Side-chain chemistry at a nanobody interface with a YCII-related protein

A protein surface that mixes charged and nonpolar groups poses a chemical problem for any binder, because covering the nonpolar parts also draws water away from the charges beside them. The site considered here, on a bacterial YCII-related domain-containing protein, was of this kind, with helices that placed alanines and larger hydrophobic residues among glutamates and arginines. Variants of a nanobody (VHH) against it were ranked one swap per round, each relative to the working design, meaning the best variant up to that point. None of these binders was made or assayed, and all structures and effects on binding were computed.

The target sequence, which may be one domain of the protein, was: MHFTLTYTYASDYLEKREAVRPIHLRYAWAAADRGELVLGGAVGDPPAEGLLVFDVPDAAAVEAFAEADPYVLKGVVQSWRVEPWTTVVGPTAATPVRPDAE

The starting nanobody was: EVQLLESGGGEVQPGGSLRLSCAASGFIEGYDGMSWYRQAPGKQREWVSTILDRGNTRYAESVKGRFTISRDNAKNTLYLQMSSLRAEDTAVYYCAKIIFYLDESGEWRFGEYWGQGTLVTVKP

Modelled complex:
Amino acid sequence: MHFTLTYTYASDYLEKREAVRPIHLRYAWAAADRGELVLGGAVGDPPAEGLLVFDVPDAAAVEAFAEADPYVLKGVVQSWRVEPWTTVVGPTAATPVRPDAE
Amino acid sequence: EVQLLESGGGEVQPGGSLRLSCAASGFIEGYDGMSWYRQAPGKQREWVSTILDRGNTRYAESVKGRFTISRDNAKNTLYLQMSSLRAEDTAVYYCAKIIFYLDESGEWRFGEYWGQGTLVTVKP
Repeated sequence: MHFTLTYTYASDYLEKREAVRPIHLRYAWAAADRGELVLGGAVGDPPAEGLLVFDVPDAAAVEAFAEADPYVLKGVVQSWRVEPWTTVVGPTAATPVRPDAE
Repeated sequence: EVQLLESGGGEVQPGGSLRLSCAASGFIEGYDGMSWYRQAPGKQREWVSTILDRGNTRYAESVKGRFTISRDNAKNTLYLQMSSLRAEDTAVYYCAKIIFYLDESGEWRFGEYWGQGTLVTVKP
């Protein structure tokens, strides 16, 4: 089941993330290597948000990820939210819908 | 080096209880989170529960209200108290530890460590 984790960066995130970003990336890649994190990155130009997509059974796993994330612990992320994402189109959609597949 | 060893697995009847333990050795000072995962035969490993350094706990919906995660920092041991066990809880249970720490060169590091697992069997 897909979930989005949206990070809202603190206004001074560029300064704060310099020392923390390498360990955040290791933490995120560990989740990806377990098959939990599908895709993650910064949103916007300049970025003000992060978006991470998870494939896990429930939202609590994503909430646990966010609470332990170095970006959250060290204040790079100001706030976060988790939402279910019903994916219906794409090669990795969890519930693909093809209108002409009978 | 951090090493994790699970124990307390075994066979139990439906509705029964077990307490799993995870002894950690090889101390590294830092901020940590400890988790239980499980893997049933033929299934993907799934997250069960996490406890953070601050004491916050979270549970997978499938175990909420039946399992309790706790830790004893003096003994460096993680616990999972399992109650109202069901056939669906049959799995190898793994302990995991994630550490956020400052290394000797002054760089922040993040380590992830896994135990070998302990088998829990809930009889039909």

Residues were numbered sequentially along each chain, without an antibody numbering scheme. In the starting model, the binder's CDR3 loop set Ile98, Phe100, Trp108 and Phe110 against a patch formed by target Ile23, Tyr27, Pro70 and Lys74. Its CDR2 residues Leu52 and Arg58, together with framework Trp47, lay along the target helix bearing Glu63, Ala64, Glu67 and Ala68.

The first round, N56K in CDR2, gave a better predicted binder. Asn56 had made no lasting contact with the target, whereas the lysine lay against target Glu67 and formed a salt bridge with it. Binder Arg58 stopped packing against that glutamate, though it kept its own bridge. The gain probably came from a side chain long and positive enough to engage the carboxylate, and Lys56 entered the working design.

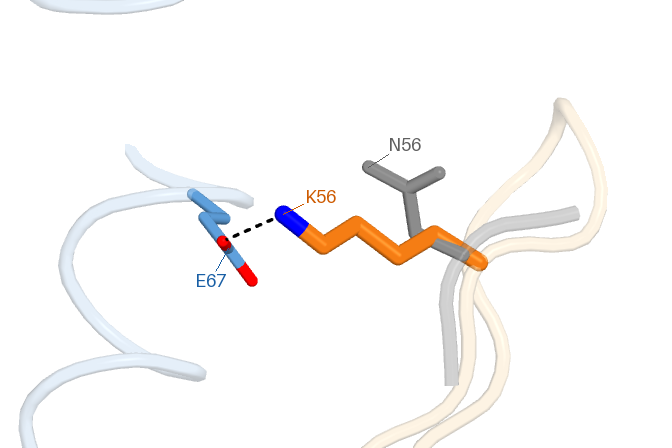
The N56K swap beside target Glu67, with the old side chain in gray, the new one in orange and the target residue in blue. Only one of the repeated predictions is pictured each time, with dashes for its possible hydrogen bonds; only those that persist from model to model count as bonds in the text.

L52Y, also in CDR2, scored below the working design and was set aside. Leucine had touched target Glu67 and Ala68, but tyrosine reached only Glu67. Binder Arg58 regained its packing against Glu67, while binder Tyr31 lost contact with target Leu73. The larger ring may have fitted less closely against the helix.

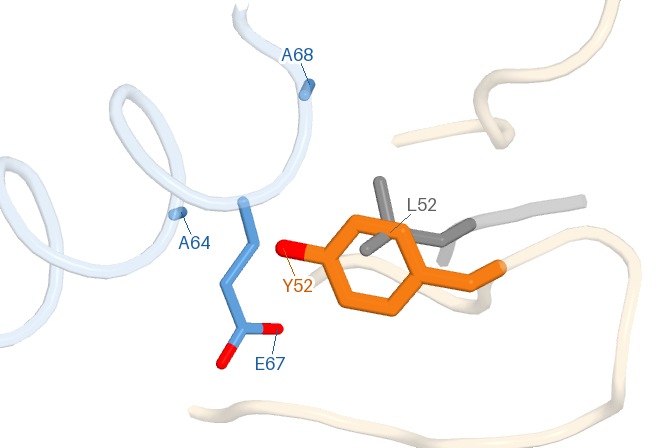
The L52Y swap, shown with target Ala64, Glu67 and Ala68.

In CDR3, F110N was predicted to weaken binding greatly. Phe110 had spread across target Ile23, Arg26, Tyr27 and Ala30, covering successive turns of a helix. With asparagine, the nanobody could not be placed reliably on the target, so no new contacts could be assigned. A small polar amide presumably could not replace so broad a nonpolar face, and Phe110 stayed.

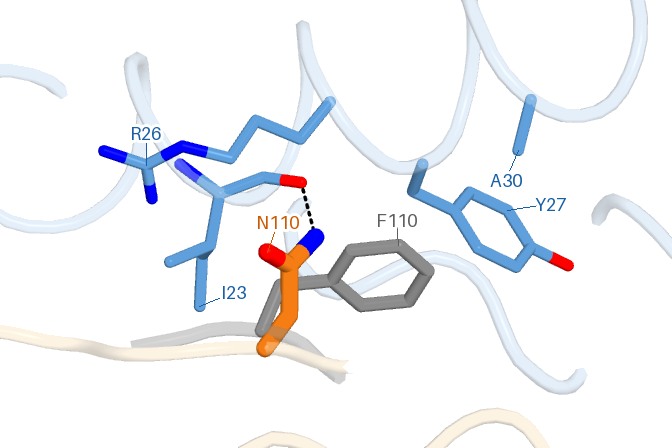
The F110N swap, shown with target Ile23, Arg26, Tyr27 and Ala30.

The next round tried F100V in the same loop and produced a poorer predicted binder. The phenylalanine had rested against target Ile23, Tyr27, Pro70 and Leu73, spanning two helical segments. Valine only grazed Ile23, Pro70 and Leu73, and binder Trp108 also lost its contact with Ile23. Although hydrophobic, valine seemed too short to fill this space, and it was not kept.

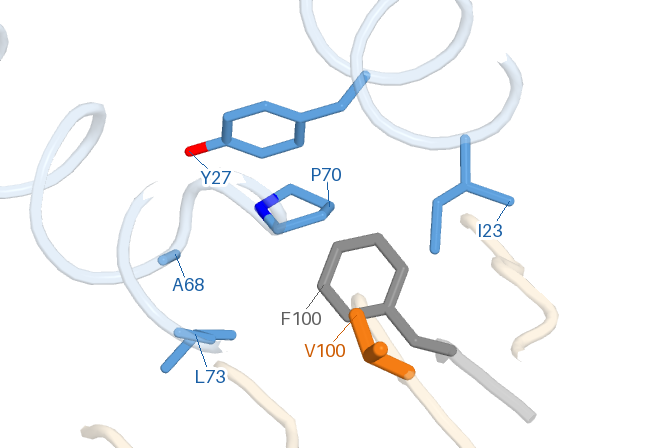
The F100V swap among target Ile23, Tyr27, Ala68, Pro70 and Leu73.

Back in CDR2, L52E scored far below the working design and was dropped. Where leucine had lain against target Glu67 and Ala68, the glutamate variant yielded no dependable model of the complex. A likely cause was the cost of putting a charge at a position suited to nonpolar packing, perhaps worsened by repulsion from Glu67.

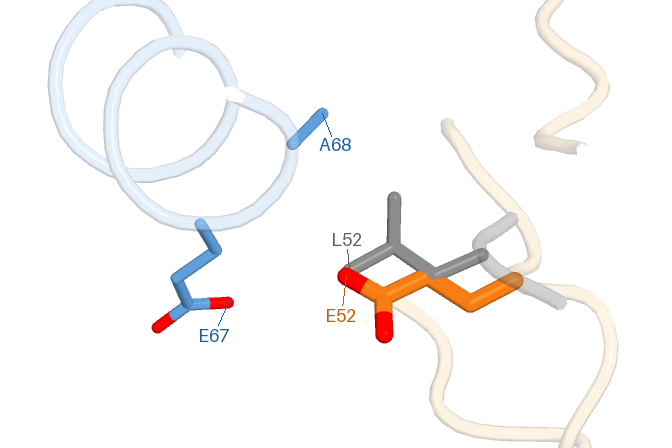
The L52E swap beside target Glu67 and Ala68.

W108V, in CDR3, made a far poorer predicted binder. In the working design the tryptophan packed only against target Ile23, yet its replacement left the placement of the whole nanobody uncertain. That contact alone did not explain so large an effect. The indole may also have supported the shape of the loop, and Trp108 was retained.

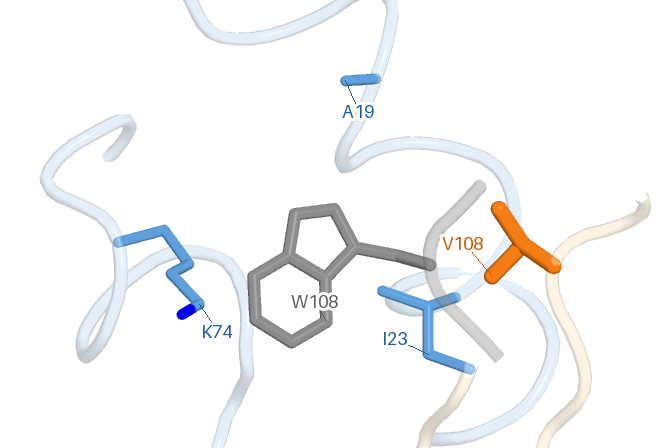
The W108V swap, shown with target Ala19, Ile23 and Lys74.

With F100I in CDR3, predicted binding weakened. Of the phenylalanine's contacts with target Ile23, Tyr27, Pro70 and Leu73, isoleucine preserved only the one with Pro70. It carries one more carbon than valine but also branches close to the backbone, and it apparently lacked the reach to cross the patch. The working design was unchanged.

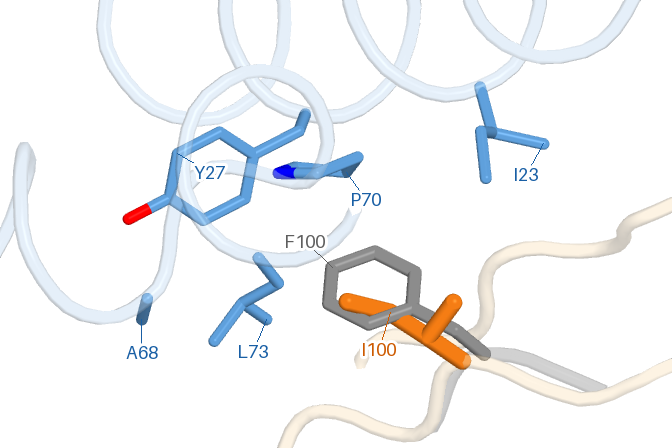
The F100I swap among target Ile23, Tyr27, Ala68, Pro70 and Leu73.

F100L, at the same position, scored below the working design. Leucine held on to target Ile23 but gave up Tyr27, Pro70 and Leu73. The two isomers had thus each kept a different side of the patch, which suggested that a compact, branched side chain could not cover both at once. Phe100 remained.

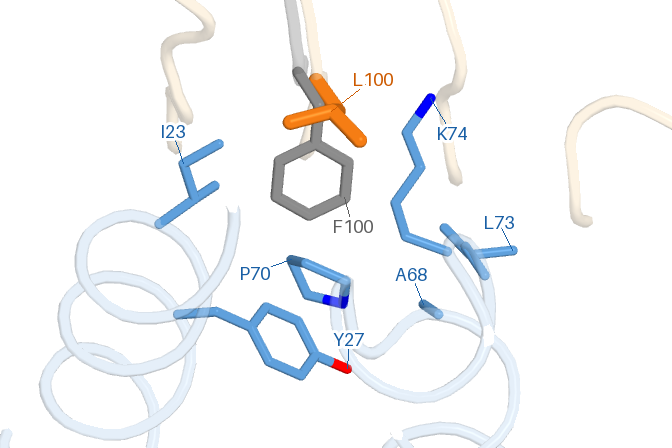
The F100L swap among target Ile23, Tyr27, Ala68, Pro70, Leu73 and Lys74.

The CDR2 swap R58F was predicted to strengthen binding greatly. Arginine had packed against target Glu63 and Ala64 and formed salt bridges with Glu63 and Glu67. Phenylalanine gave up the bridges and lay across all three residues, where the alanine methyl group and the glutamate methylenes plausibly offered a nonpolar bed for a flat ring. Exposed salt bridges often contribute little, since both partners are already well solvated.

The surrounding interface shifted as well. Binder Tyr37 gained a hydrogen bond to target Glu36, binder Thr50 met Ala64, and binder Arg54 formed a salt bridge with Glu67, while binder Trp47 and Leu52 lost their contacts with Ala64 and Ala68, respectively. Some of the benefit may have come from this rearrangement. Phe58 was carried forward with Lys56.

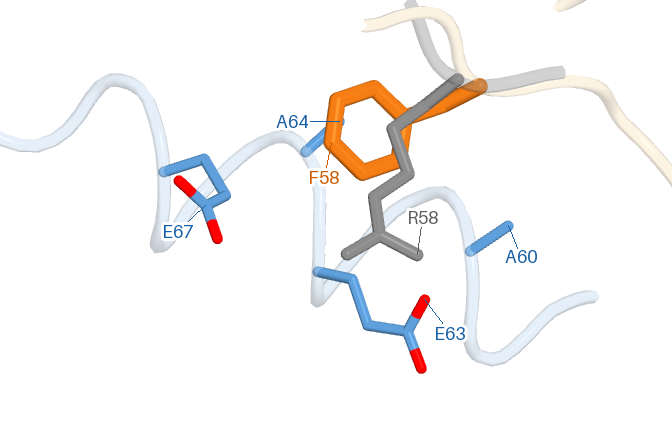
The R58F swap, shown with target Ala60, Glu63, Ala64 and Glu67.

On this background, L52K in CDR2 gave a far poorer predicted binder. Leucine had simply rested against target Glu67, and lysine kept that contact while adding a salt bridge and a hydrogen bond to the glutamate's backbone. Elsewhere, binder Phe100 gained contact with target Leu73 and binder Arg109 no longer sat near the like charge of target Arg26, but binder Arg54 lost its bridge to Glu67. These mostly favorable changes did not account for the result. Since glutamate had also fared badly, desolvating a charge of either sign here may have been costly. Leu52 was kept.

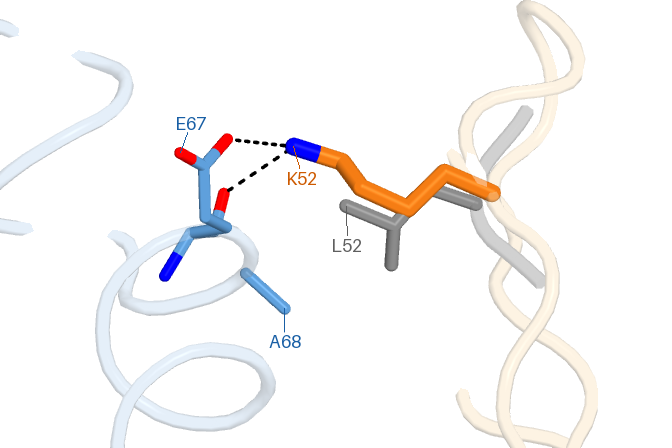
The L52K swap beside target Glu67 and Ala68.

K56R, nearby in CDR2, left predicted binding about the same. Arginine reproduced the lysine's salt bridge with target Glu67, and the close approach of binder Arg109 to target Arg26 disappeared without evident benefit. Positive charge seemed to matter more than the group that carried it, and the working design retained Lys56.

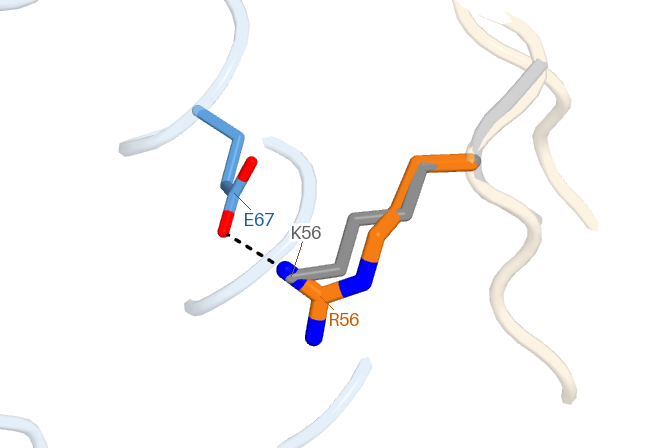
The K56R swap beside target Glu67.

The following round, F58M in CDR2, scored far below the working design. Methionine still touched target Ala64 and Glu67 but no longer Glu63. Binder Tyr37 lost its hydrogen bonds to target Arg34 and Glu36, and binder Trp47 replaced Thr50 against Ala64. Like arginine, methionine is long and flexible, so the comparison suggested that a rigid aromatic ring seated the binder better on this helix. Phe58 stayed.

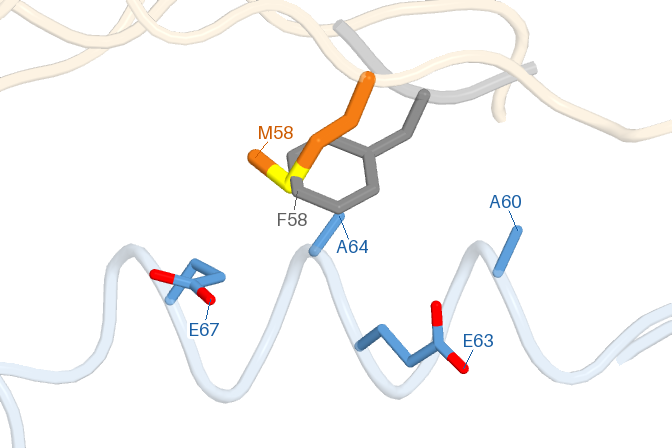
The F58M swap, shown with target Ala60, Glu63, Ala64 and Glu67.

In CDR1, G33V scored above the working design. Glycine, which has no side chain, had made no persistent contact, whereas valine reached target Ala68. Binder Trp108 also gained contact with target Val20, although binder Leu52 and Arg54 lost their packing and salt bridge, respectively, with Glu67. Valine probably filled a small nonpolar gap over the alanine. It joined Lys56 and Phe58 in the working design.

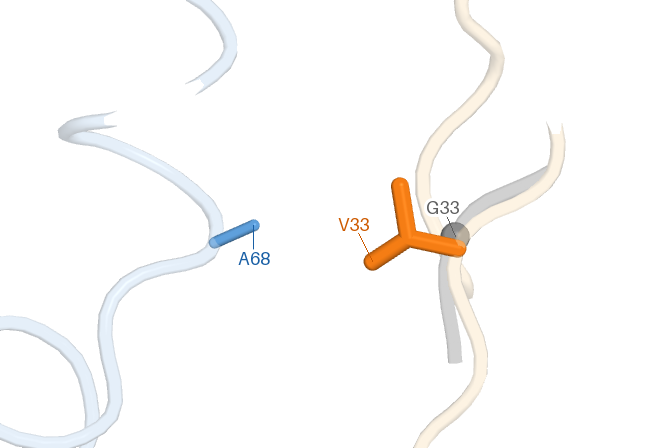
The G33V swap beside target Ala68.

E112Y, near the end of CDR3, made no appreciable difference to predicted binding. The glutamate's salt bridge with target Arg34 gave way to a hydrogen bond from the tyrosine, which also lay against Ala30. Binder Phe110 lost its own contact with Ala30, and binder Leu52 returned to target Glu67. Gains and losses appeared to cancel, and Glu112 was left in place.

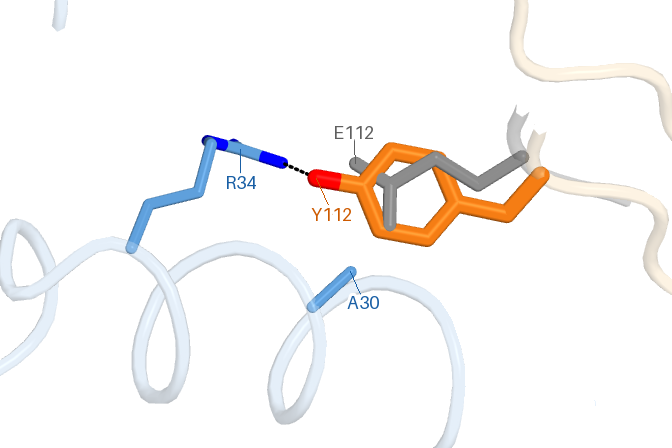
The E112Y swap beside target Ala30 and Arg34.

F58Y in CDR2 scored about level with the working design and was not adopted. The tyrosine ring still covered target Glu63 and Ala64, though not Glu67. That glutamate also lost packing from binder Lys56 and gained it from Leu52. The result supported the inference that the ring was the important feature, with the hydroxyl tolerated.

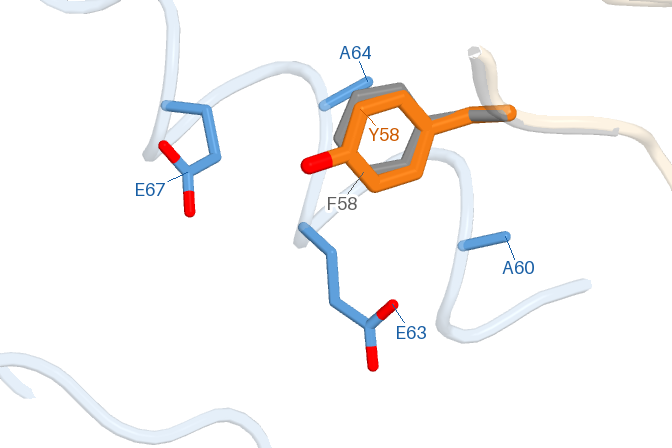
The F58Y swap, shown with target Ala60, Glu63, Ala64 and Glu67.

The CDR3 swap F100M yielded a comparable predicted binder. Methionine touched target Ile23, Tyr27 and Pro70, just as phenylalanine did in this background. Binder Leu52 regained target Glu67, while binder Val33, Tyr37 and Ile98 lost packing against Ala68, Arg34 and Tyr27, respectively. An unbranched chain apparently had the reach that valine, isoleucine and leucine lacked, although those had been tried on an earlier working design. Phe100 was retained.

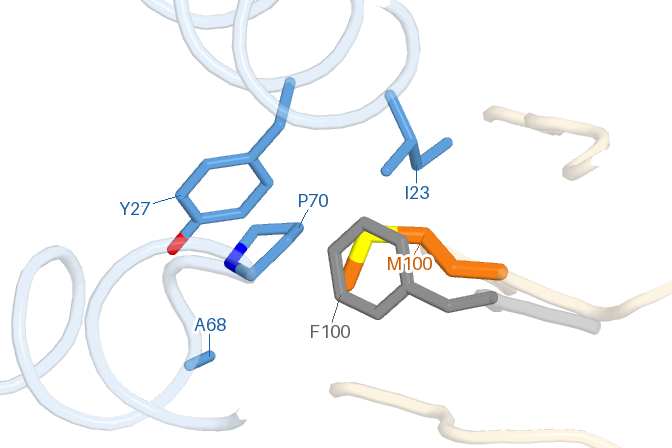
The F100M swap among target Ile23, Tyr27, Ala68 and Pro70.

With F110Y, also in CDR3, predicted binding was essentially unchanged. Tyrosine preserved the contacts with target Ile23, Arg26 and Tyr27 but not Ala30, and binder Phe100 picked up target Leu73. Set against the asparagine variant, this suggested that a polar group was acceptable as long as a broad ring remained. The swap was not carried forward.

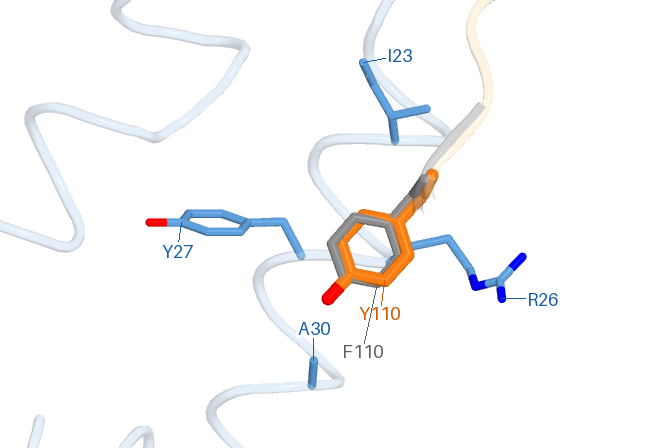
The F110Y swap, shown with target Ile23, Arg26, Tyr27 and Ala30.

The best design overall combined G33V, N56K and R58F. It was a far better predicted binder than the starting nanobody, and its interface was modelled with confidence.

Its sequence was: EVQLLESGGGEVQPGGSLRLSCAASGFIEGYDVMSWYRQAPGKQREWVSTILDRGKTFYAESVKGRFTISRDNAKNTLYLQMSSLRAEDTAVYYCAKIIFYLDESGEWRFGEYWGQGTLVTVKP

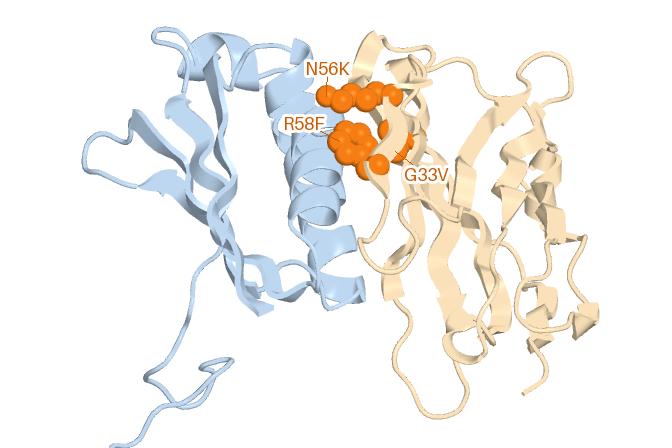
The final complex, with the target in pale blue, the binder in pale orange and the side chains changed by G33V, N56K and R58F as orange spheres.

Taken together, the predictions favored large, mostly nonpolar CDR3 side chains over the target patch around Ile23, Tyr27 and Pro70. Binder position 110 accepted phenylalanine or tyrosine, position 100 called for the reach of phenylalanine or methionine, and position 108 did far better with tryptophan than with valine. Along the target's acidic helix, the predictions favored an aromatic ring at binder position 58 over Glu63 and Ala64, lysine or arginine at 56 to pair with Glu67, valine at 33 against Ala68, and leucine at 52. Position 112 met target Arg34 about equally well with glutamate or tyrosine. Binder Tyr31, Tyr37, Trp47, Thr50, Glu61, Ile98 and Trp114 completed the modelled interface, but their preferences were not examined.

The changes to avoid, by the same predictions, were a small side chain at binder position 108 or 110, a branched aliphatic one at 100, a flexible chain in place of the ring at 58, and a bulky ring or either charge at 52. Even beside the target's glutamates, positive charge was favored only at position 56 among those tried, and elsewhere the models preferred uncharged side chains shaped to cover the surface.